# Designing a minibinder against the RPABC1 subunit of RNA polymerase

The target was RPABC1, a subunit shared by DNA-directed RNA polymerases I, II and III, here from Glomeromycetes.

Target sequence: MSVLLTESSEQEAARLYRVYKTVKRMVADRGYVVAEHEIPADLDAFREKCTDSGVVNREKMMFQVQKRDDPTEQLLVTFPTEKPVGVKYLKTICTRMSETKVTRGIIVYQGNMTAAANKAIQSMNQGDRVPDKAYYEIDSFSEAELLVNITEHQLVPTHIVLTDEEKKTLLKK

Starting binder, a minibinder of 81 residues: SREAIRRMVGILGRYPPFPEALPKDEVREAVKALPEEDYEELERELRERLEPLKEVFGEERIEEHIKASMELVREELRRQR

Backbone model:
């Protein structure tokens, strides 16, 4: 039996905690307001927030944030259980976004998105580029993509860039 | 003109298939630049834009949205007279 293909509940929680932190930081970088206390400080805090009986409840991972410069622009971030994520899930999330007047969505998926779901998202994101905005946009990211970005960020880009900018700023002053 | 049609399609497609969310004030403003003869081309462009969403929301819901959208445009065109 391949144990590496079948995660334990503890392994899944640790992995999803890393995904969760990455997503929270990503949306903060996009200009949405994320308070530091909204990012669980450690795995135990994540488990307390997002598990039921030791198993991650992906519905508890869902969160909504508002844009710093425009509080009426809100973003819903979701973590579907379905594999693959299809048009049925997309309809559910779009209906929720419409009912709550949220115009931006992120789907963090396991496995794949179906071709029909991707085509529908592409159609929505092709929306008119009218400057008055409020376009209905949905992005999707695999959990695997988000884990790779953490690794690259920790190993090379972030430390080097921050160090160089700090030194450059000190020399300029 | 083609720019006026593109702008109107963007306004009408902003919140797919929820007619109550149609932004009536924005439609009224955009209609000022929309010639009456462009009405049928507008409908064709809107249908093309919304076609992929039929698998998500169902054909009936999308047709209802198109109908409500075109009726709103028609009303606003008449208001401009």
């Amino acid at each position: 039996m391949s144990v590496l293909l079948t995660e334990s509940s503890e392994q899944e929680a640790a992995r999803l905690y890393r995904v969760y932190k990455t997503v929270k930081r990503m949306v903060a970088d996009r200009g949405y307001v994320v308070a530091e206390h909204e990012i669980p400080a450690d795995l135990d805090a994540f488990r307390e927030k997002c598990t039921d009986s030791g198993v991650v409840n992906r519905e508890k991972m869902m969160f909504q944030v508002q844009k710093r410069d425009d509080p009426t622009e809100q973003l819903l971030v979701t973590f579907p259980t379905e594999k693959p994520v299809g048009v049925k899930y997309l309809k559910t999330i779009c209906t929720r976004m419409s009912e709550t007047k949220v115009t931006r969505g992120i789907i963090v998926y396991q496995g794949n998105m179906t071709a029909a779901a991707n085509k529908a998202i592409q159609s929505m994101n092709q929306g008119d580029r009218v400057p008055d905005k409020a376009y209905y946009e949905i992005d999707s990211f695999s959990e695997a993509e988000l884990l790779v970005n953490i690794t690259e960020h920790q190993l090379v880009p972030t430390h080097i860039v921050l160090t160089d900018e700090e030194k450059k700023t000190l020399l300029k002053k | 003109s083609r720019e006026a049609i593109r702008r109107m399609v963007g306004i009408l497609g902003r919140y797919p298939p929820f007619p109550e969310a149609l932004p009536k004030d924005e439609v009224r403003e955009a209609v000022k630049a929309l010639p009456e003869e462009d009405y049928e081309e507008l409908e064709r462009e809107l249908r093309e834009r919304l076609e992929p969403l039929k698998e998500v929301f169902g054909e009936e819901r999308i047709e209802e949205h198109i109908k409500a959208s075109m009726e709103l445009v028609r009303e606003e065109l008449r208001r401009q007279r």

Structures and outcomes alike were computed, not measured, and experiments might show binding effects that differ from these model predictions.

## Helix 3 and the first loop against the target's helices

The first design carried one replacement in helix 3 of the binder, V56→E. It ranked worse than the starting design, which remained the current lead. In the lead, V56 packed on the target's V87, L90 and K91. With E56, the model could not place the binder with confidence, so no new contacts can be described. A likely reason is that a charged side chain suited this largely greasy patch poorly, even with the basic K91 nearby.

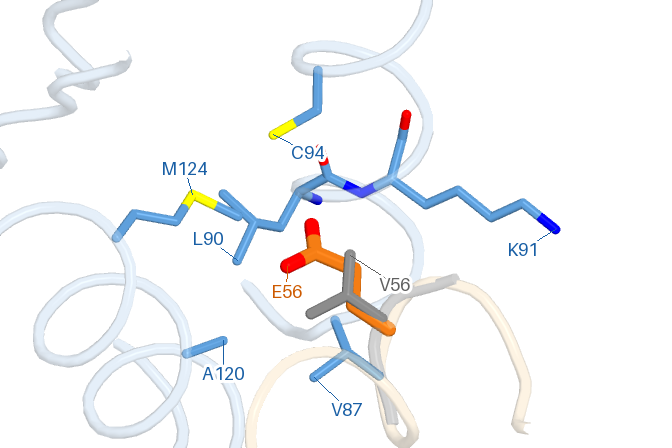
Close-up of V56→E laid onto the earlier design's pose, with the old side chain in gray, the new one in orange and the target's residues, including V87, L90 and K91, in blue. These views use one predicted model apiece and draw its polar contacts as dashes; the text follows the consensus of the predictions, so the two can differ.

The second design paired Y15→H, in the loop after helix 1, with P52→W in helix 3. The pair scored below the current lead and was not kept. Y15 had made only slight contact with the target's A134 and Y136, while P52 had packed on the target's S123. Neither new side chain had a reliable predicted position. Tryptophan is much bulkier than proline and may have been hard to fit beside S123, but the two replacements were not separated, so neither can be blamed alone.

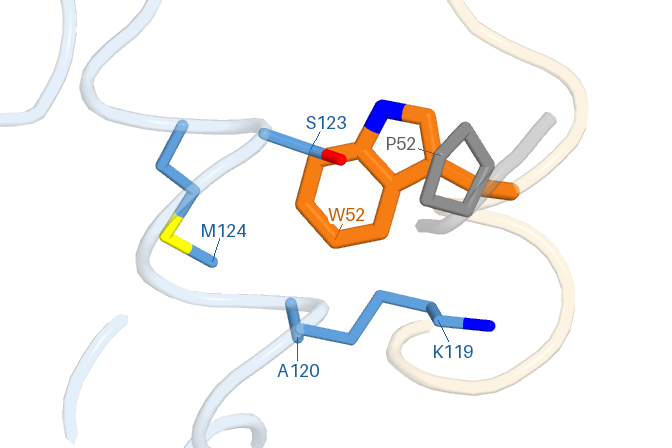
Close-up of P52→W with the target's K119, A120, S123 and M124.

In the third design the replacement was F18→Y, further along the same loop. It ranked worse, and F18 stayed. The phenylalanine had packed on the target's S98; the tyrosine, which differs only by a hydroxyl group, came without a dependable modelled pose. The contacts do not explain why so small a change should have cost anything.

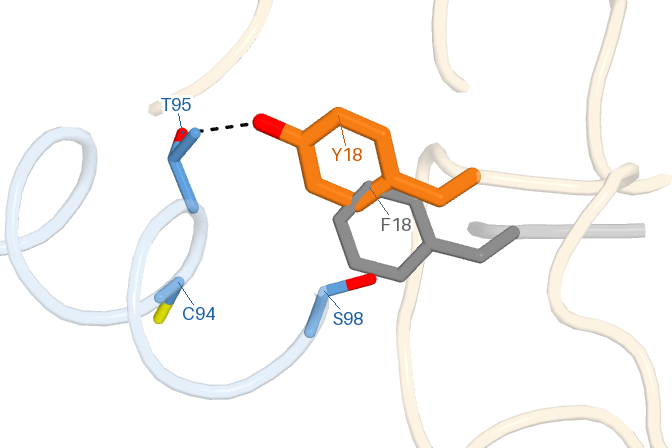
Close-up of F18→Y with the target's C94, T95 and S98.

## The end of helix 1, helix 2 and the loop between them

The next design combined G10→S, near the end of helix 1, with E26→Y in helix 2. It ranked far better than the current lead, and both replacements were carried forward. G10 had only grazed the target's D128, whereas the side chain of S10 hydrogen-bonded to both the backbone and the side chain of D128. E26 had sat near the target's D132, acid facing acid; Y26 instead packed on V130 and P131.

The binder also shifted in the model. The side chain of R14 gained hydrogen bonds to the backbone of the target's M124 and N125, while F18 lost S98 and P52 lost S123. Removing a like-charge clash and adding a polar group beside D128 are both plausible sources of the gain, but their shares cannot be told apart.

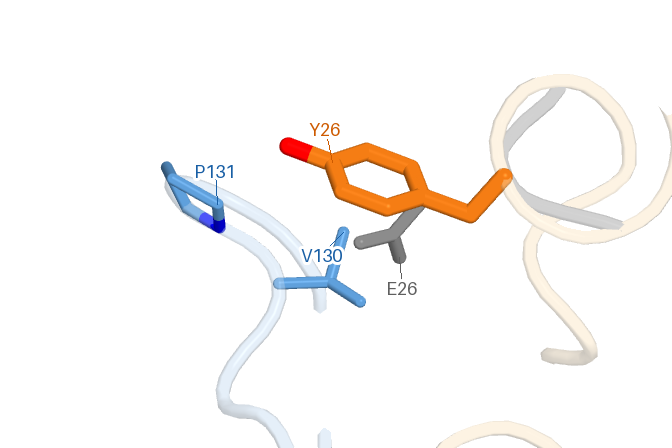
Close-up of E26→Y with the old binder laid onto the new pose, showing the target's V130 and P131.

R14 was then replaced on its own, R14→V. This design scored below the current lead, so the arginine was kept. R14 had formed a salt bridge with the target's E137, hydrogen-bonded through its side chain to the backbone of M124 and N125, and packed along N125, Q126, G127 and Y135. It did all this despite lying close to the like-charged R129. V14 kept only the packing on Y135. Valine is short and uncharged, so it could replace neither the salt bridge nor the hydrogen bonds, which probably accounts for the loss.

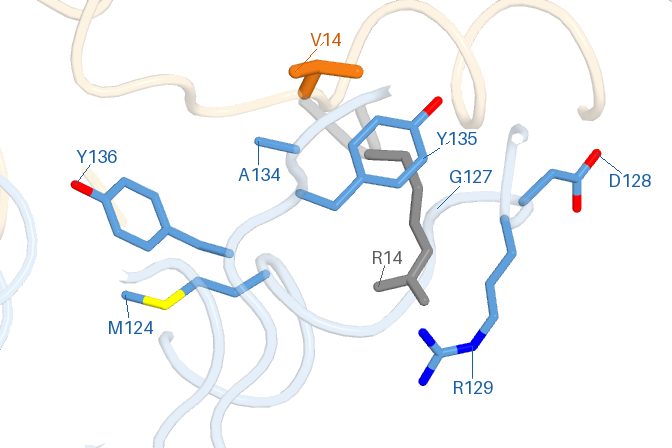
Close-up of R14→V with the target's M124, G127, D128, R129, A134, Y135 and Y136.

One position along, the replacement was Y15→L. The design ranked better and became the current lead. Y15 had packed on the target's V130 and Y135; L15 packed on Y136 and paired with it through a backbone-to-backbone hydrogen bond. Nearby, P17 gained packing on T103 and A134, and R14 on E137, while F18 lost Y136. The smaller, purely greasy side chain may have let the loop settle closer to this strand-like edge, though that is an inference from the new contacts.

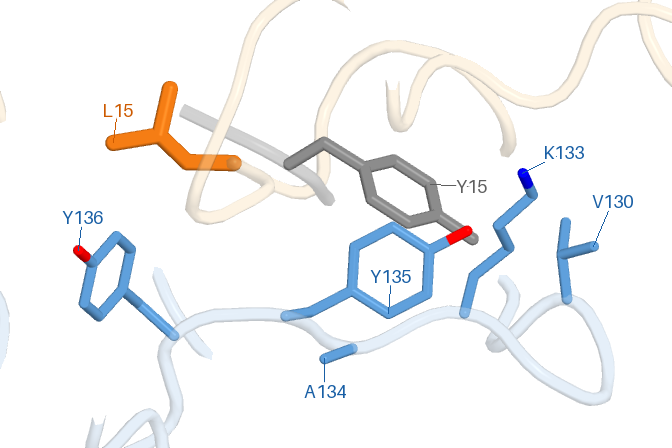
Close-up of Y15→L with the target's V130, K133, A134, Y135 and Y136.

The following design joined R14→T in the loop with R49→D in helix 3. It ranked far worse, and both arginines stayed. R14 still held its salt bridge with E137 and its hydrogen bonds to the target's backbone. R49 used its backbone to hydrogen-bond to S123, and its side chain to reach the backbone of S123 and Q126. The variant had no trustworthy predicted pose. Threonine is too short to do what R14 did, and aspartate reverses the charge of R49; either could have done the damage.

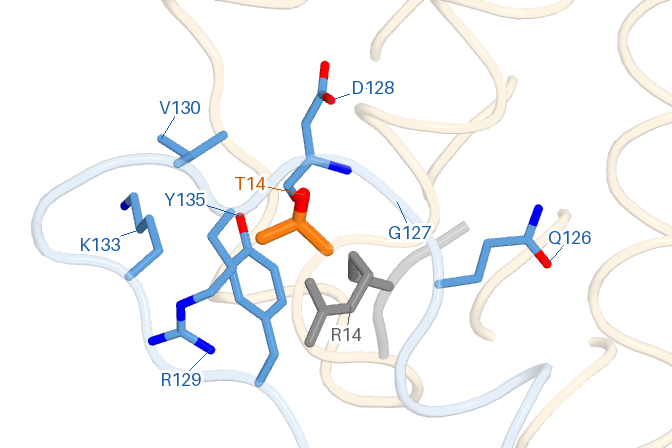
Close-up of R14→T laid onto the earlier design's pose, with the target's Q126, G127, D128, R129, V130, K133 and Y135.

Another double replacement followed in the loop, R14→K with F18→R. It scored above the current lead, and both changes were carried forward. K14 preserved the salt bridge with the target's E137 and the side-chain hydrogen bonds to the backbone of M124 and N125, and packed on G127, D128 and Y135. It no longer sat close to R129. F18 had made no steady contact, and R18 came near the target's K101, a pairing of like charges. The relief at R129 may have helped, but the contribution of R18 remains unknown.

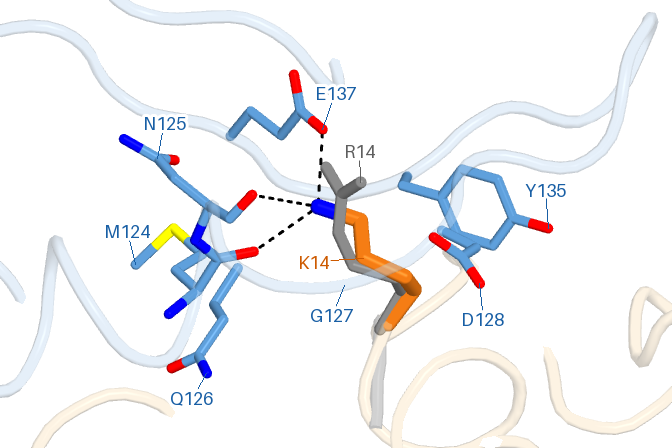
Close-up of R14→K with the target's M124, N125, Q126, G127, D128, Y135 and E137.

Two earlier changes were next undone together, S10→G and L15→Y. The design ranked worse, leaving S10 and L15 in place. G10 lost the hydrogen bonds to the target's D128 and merely brushed Q126. Y15 gained a hydrogen bond to D132 and packed on D132, A134 and Y135, but the backbone pairing with Y136 disappeared, as did the packing of P17 on T103 and A134. Glycine has no side chain with which to hold D128, which offers one likely reason; the pair does not show how much each reversal cost.

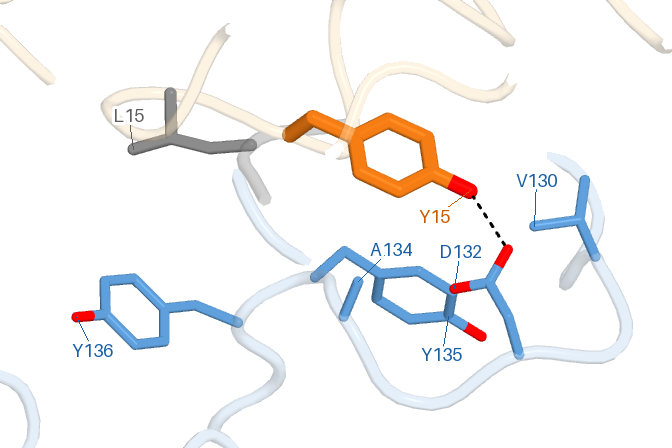
Close-up of L15→Y with the target's V130, D132, A134, Y135 and Y136.

The next design combined K14→G with L15→Y. It scored far below the current lead, and neither replacement was kept. G14 made only faint contact with the target's G127 and Y135, losing the salt bridge with E137 and the hydrogen bonds to M124 and N125. Y15 packed on V130 and K133 but gave up its pairing with Y136. P17 and P23 also lost packing. The missing charged side chain at position 14 probably mattered, although the tyrosine changed at the same time.

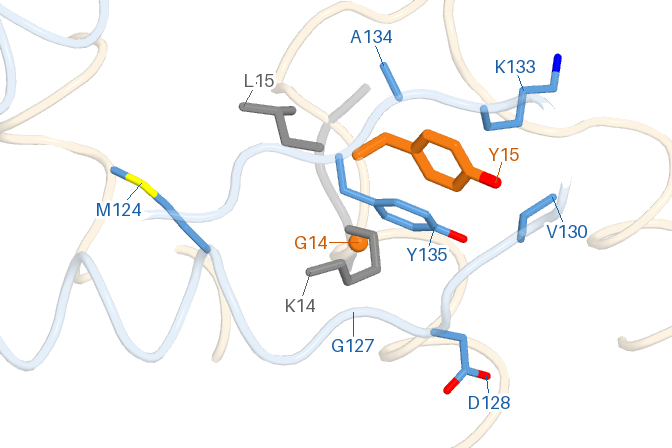
Close-up of K14→G and L15→Y with the target's M124, G127, D128, V130, K133, A134 and Y135.

## Helix 3 beside S123 and the loop beside Y135

In helix 3, the replacement was L53→N. The design ranked about level with the current lead, and L53 was retained. The leucine had packed on the target's A120, S123 and M124. N53 still packed on A120 and M124, and its side chain hydrogen-bonded to S123 and to the backbone of A120. K14 gained contacts with Q126 and R129, while L15 lost its packing on Y136. New polar contacts may have made up for the lost greasy surface.

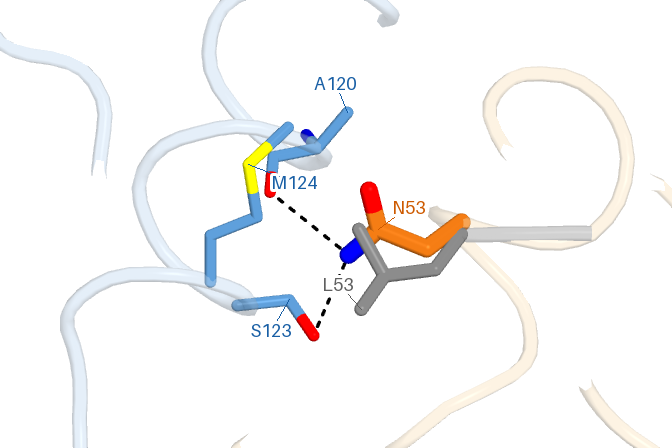
Close-up of L53→N with the target's A120, S123 and M124.

The loop replacement P16→Q likewise scored about the same as the current lead, and P16 remained. The proline had lightly touched the target's A134, Y135 and Y136; Q16 packed more definitely on Y135, and the backbone of A21 gained a hydrogen bond to K133. These modest gains brought no clear predicted benefit, perhaps because this position lay at the margin of the interface.

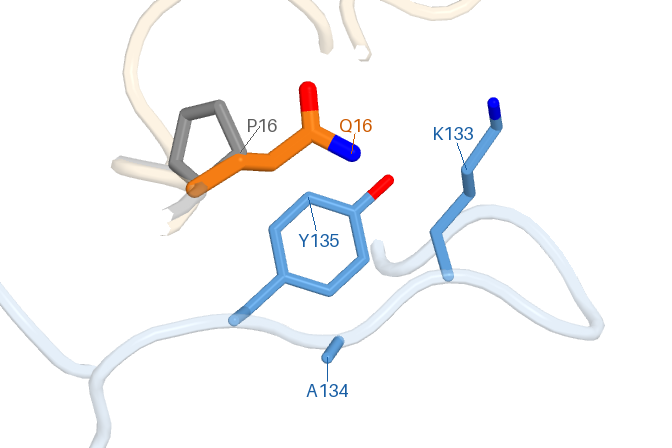
Close-up of P16→Q with the target's K133, A134 and Y135.

## The loop at position 14, near D128 and Y135

Position 14 was tested alone again with K14→V. The design ranked far worse, and the lysine stayed. V14 packed on the target's Y135 but made neither the salt bridge with E137 nor the hydrogen bonds to the backbone of M124 and N125. S10 lost its hydrogen bond to the backbone of D128, and L15 lost both its pairing with Y136 and its packing there. The likeliest reason is again the loss of a long, positively charged side chain.

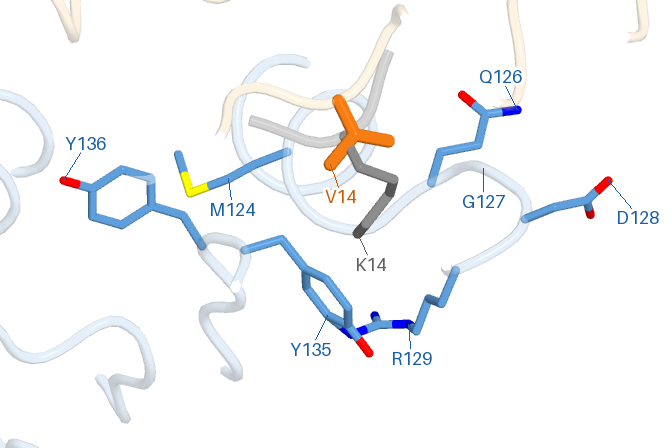
Close-up of K14→V with the target's M124, Q126, G127, D128, R129, Y135 and Y136.

A larger side chain came next at the same position, K14→Y. This design also scored far below the current lead and was set aside. Y14 packed on the target's K133 and Y135, but the salt bridge and both backbone hydrogen bonds were gone, and S10 lost all its hydrogen bonds to D128. Size and aromatic surface evidently did not stand in for positive charge in the model.

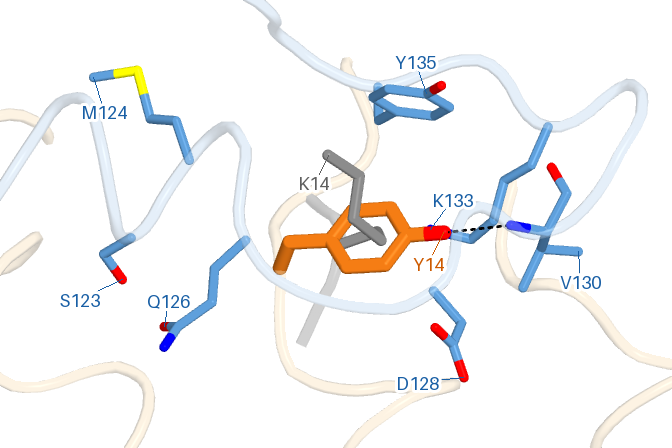
Close-up of K14→Y with the target's S123, M124, Q126, D128, V130, K133 and Y135.

## Helices 2 and 3 together

One design paired Y26→M in helix 2 with V56→F in helix 3. It ranked far worse, and Y26 and V56 were kept. M26 packed on the target's V130 but no longer on P131. F56 touched more of the target than V56 had, reaching V87, L90, K91, C94 and A120. Elsewhere, K14 lost its hydrogen bond to the backbone of M124, and R49 lost its backbone hydrogen bond to S123. The bulkier phenylalanine may have disturbed the fit, but the contacts do not settle which replacement was responsible.

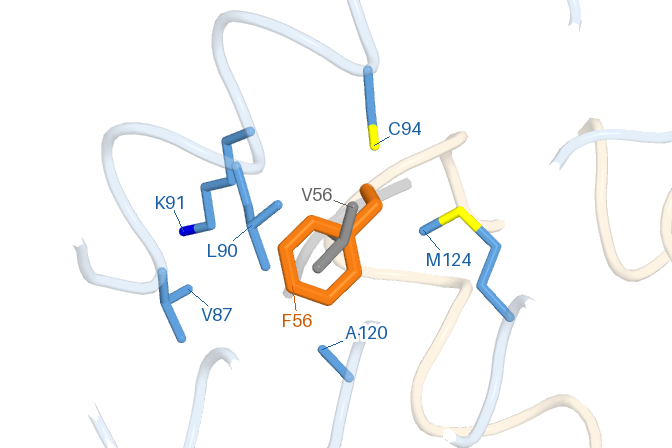
Close-up of V56→F with the target's V87, L90, K91, C94, A120 and M124.

The same two helices were changed in Y26→H with P52→E. The design ranked about the same as the current lead, and neither replacement was carried forward. H26 kept V130 but lost P131. P52 had packed on the target's K119 and S123; E52 packed on K119 and formed a salt bridge with it. The side chain of R49 gained a hydrogen bond to S123, while L53 lost A120. The new charge pairing may have offset losses elsewhere, though the pair leaves this open.

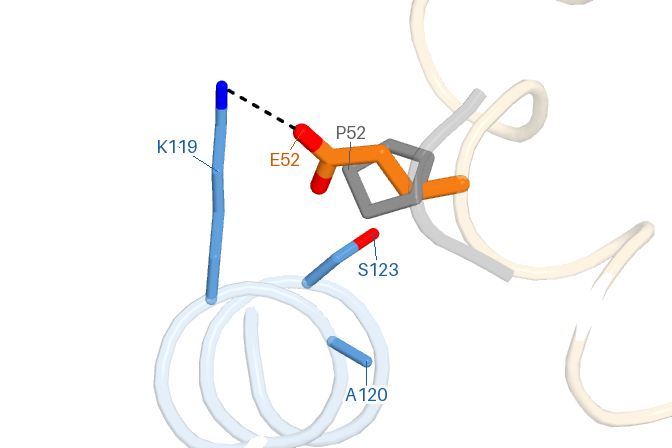
Close-up of P52→E with the target's K119, A120 and S123.

## The final design

The best design overall was the lead that carried S10, K14, L15, R18 and Y26. It ranked far better than the starting design, and its predicted interface was confident.

Final binder: SREAIRRMVSILGKLPPRPEALPKDYVREAVKALPEEDYEELERELRERLEPLKEVFGEERIEEHIKASMELVREELRRQR

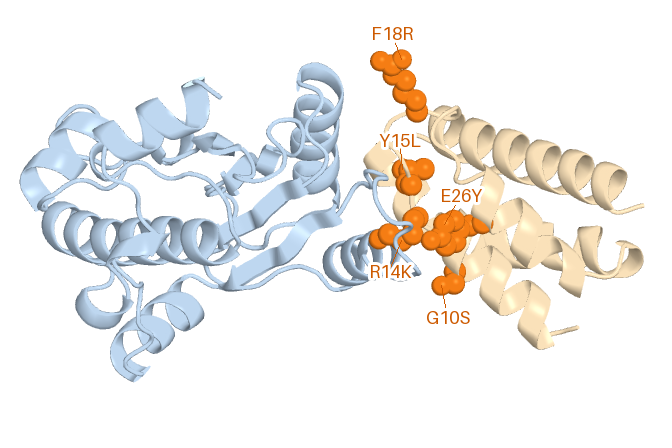
The whole final complex, with the target in pale blue, the binder in pale orange and the side chains that differ from the start as orange spheres.

## What this target wants from a binder

The clearest lesson concerned position 14. The predictions favor a long, basic side chain there, able to reach the target's E137 and the backbone of M124 and N125. Arginine and lysine both served; valine fell short alone in two different leads, and tyrosine did so alone in one. Threonine and glycine also failed, but only in company with other changes.

At position 15, the predictions favor leucine over tyrosine, with the loop paired to the target's Y136. At position 10, they favor a small polar residue such as serine beside D128, with less certainty, since it was never tested alone. Near V130 and P131, Y26 accompanied a large gain. Methionine and histidine were tried there only in pairs, with different results, so a strict need for tyrosine is unproven.

In helix 3, V56 suited the greasy patch around L90 and C94. An acid there is best avoided, and a larger aromatic is doubtful. Position 53 tolerated leucine or asparagine, and position 16 proline or glutamine. Glutamate at position 52 looks possible beside K119, while tryptophan is a risk; both came with other changes. Keeping R49 is the cautious choice, because its reversal to an acid was tested only alongside the loss of R14. R18 belongs to the best design, but its nearness to K101 gives no reason to call it essential.

Overall, the predictions favor matching charge and reach in the loop before adding bulk: several replacements gained packing and still ranked worse.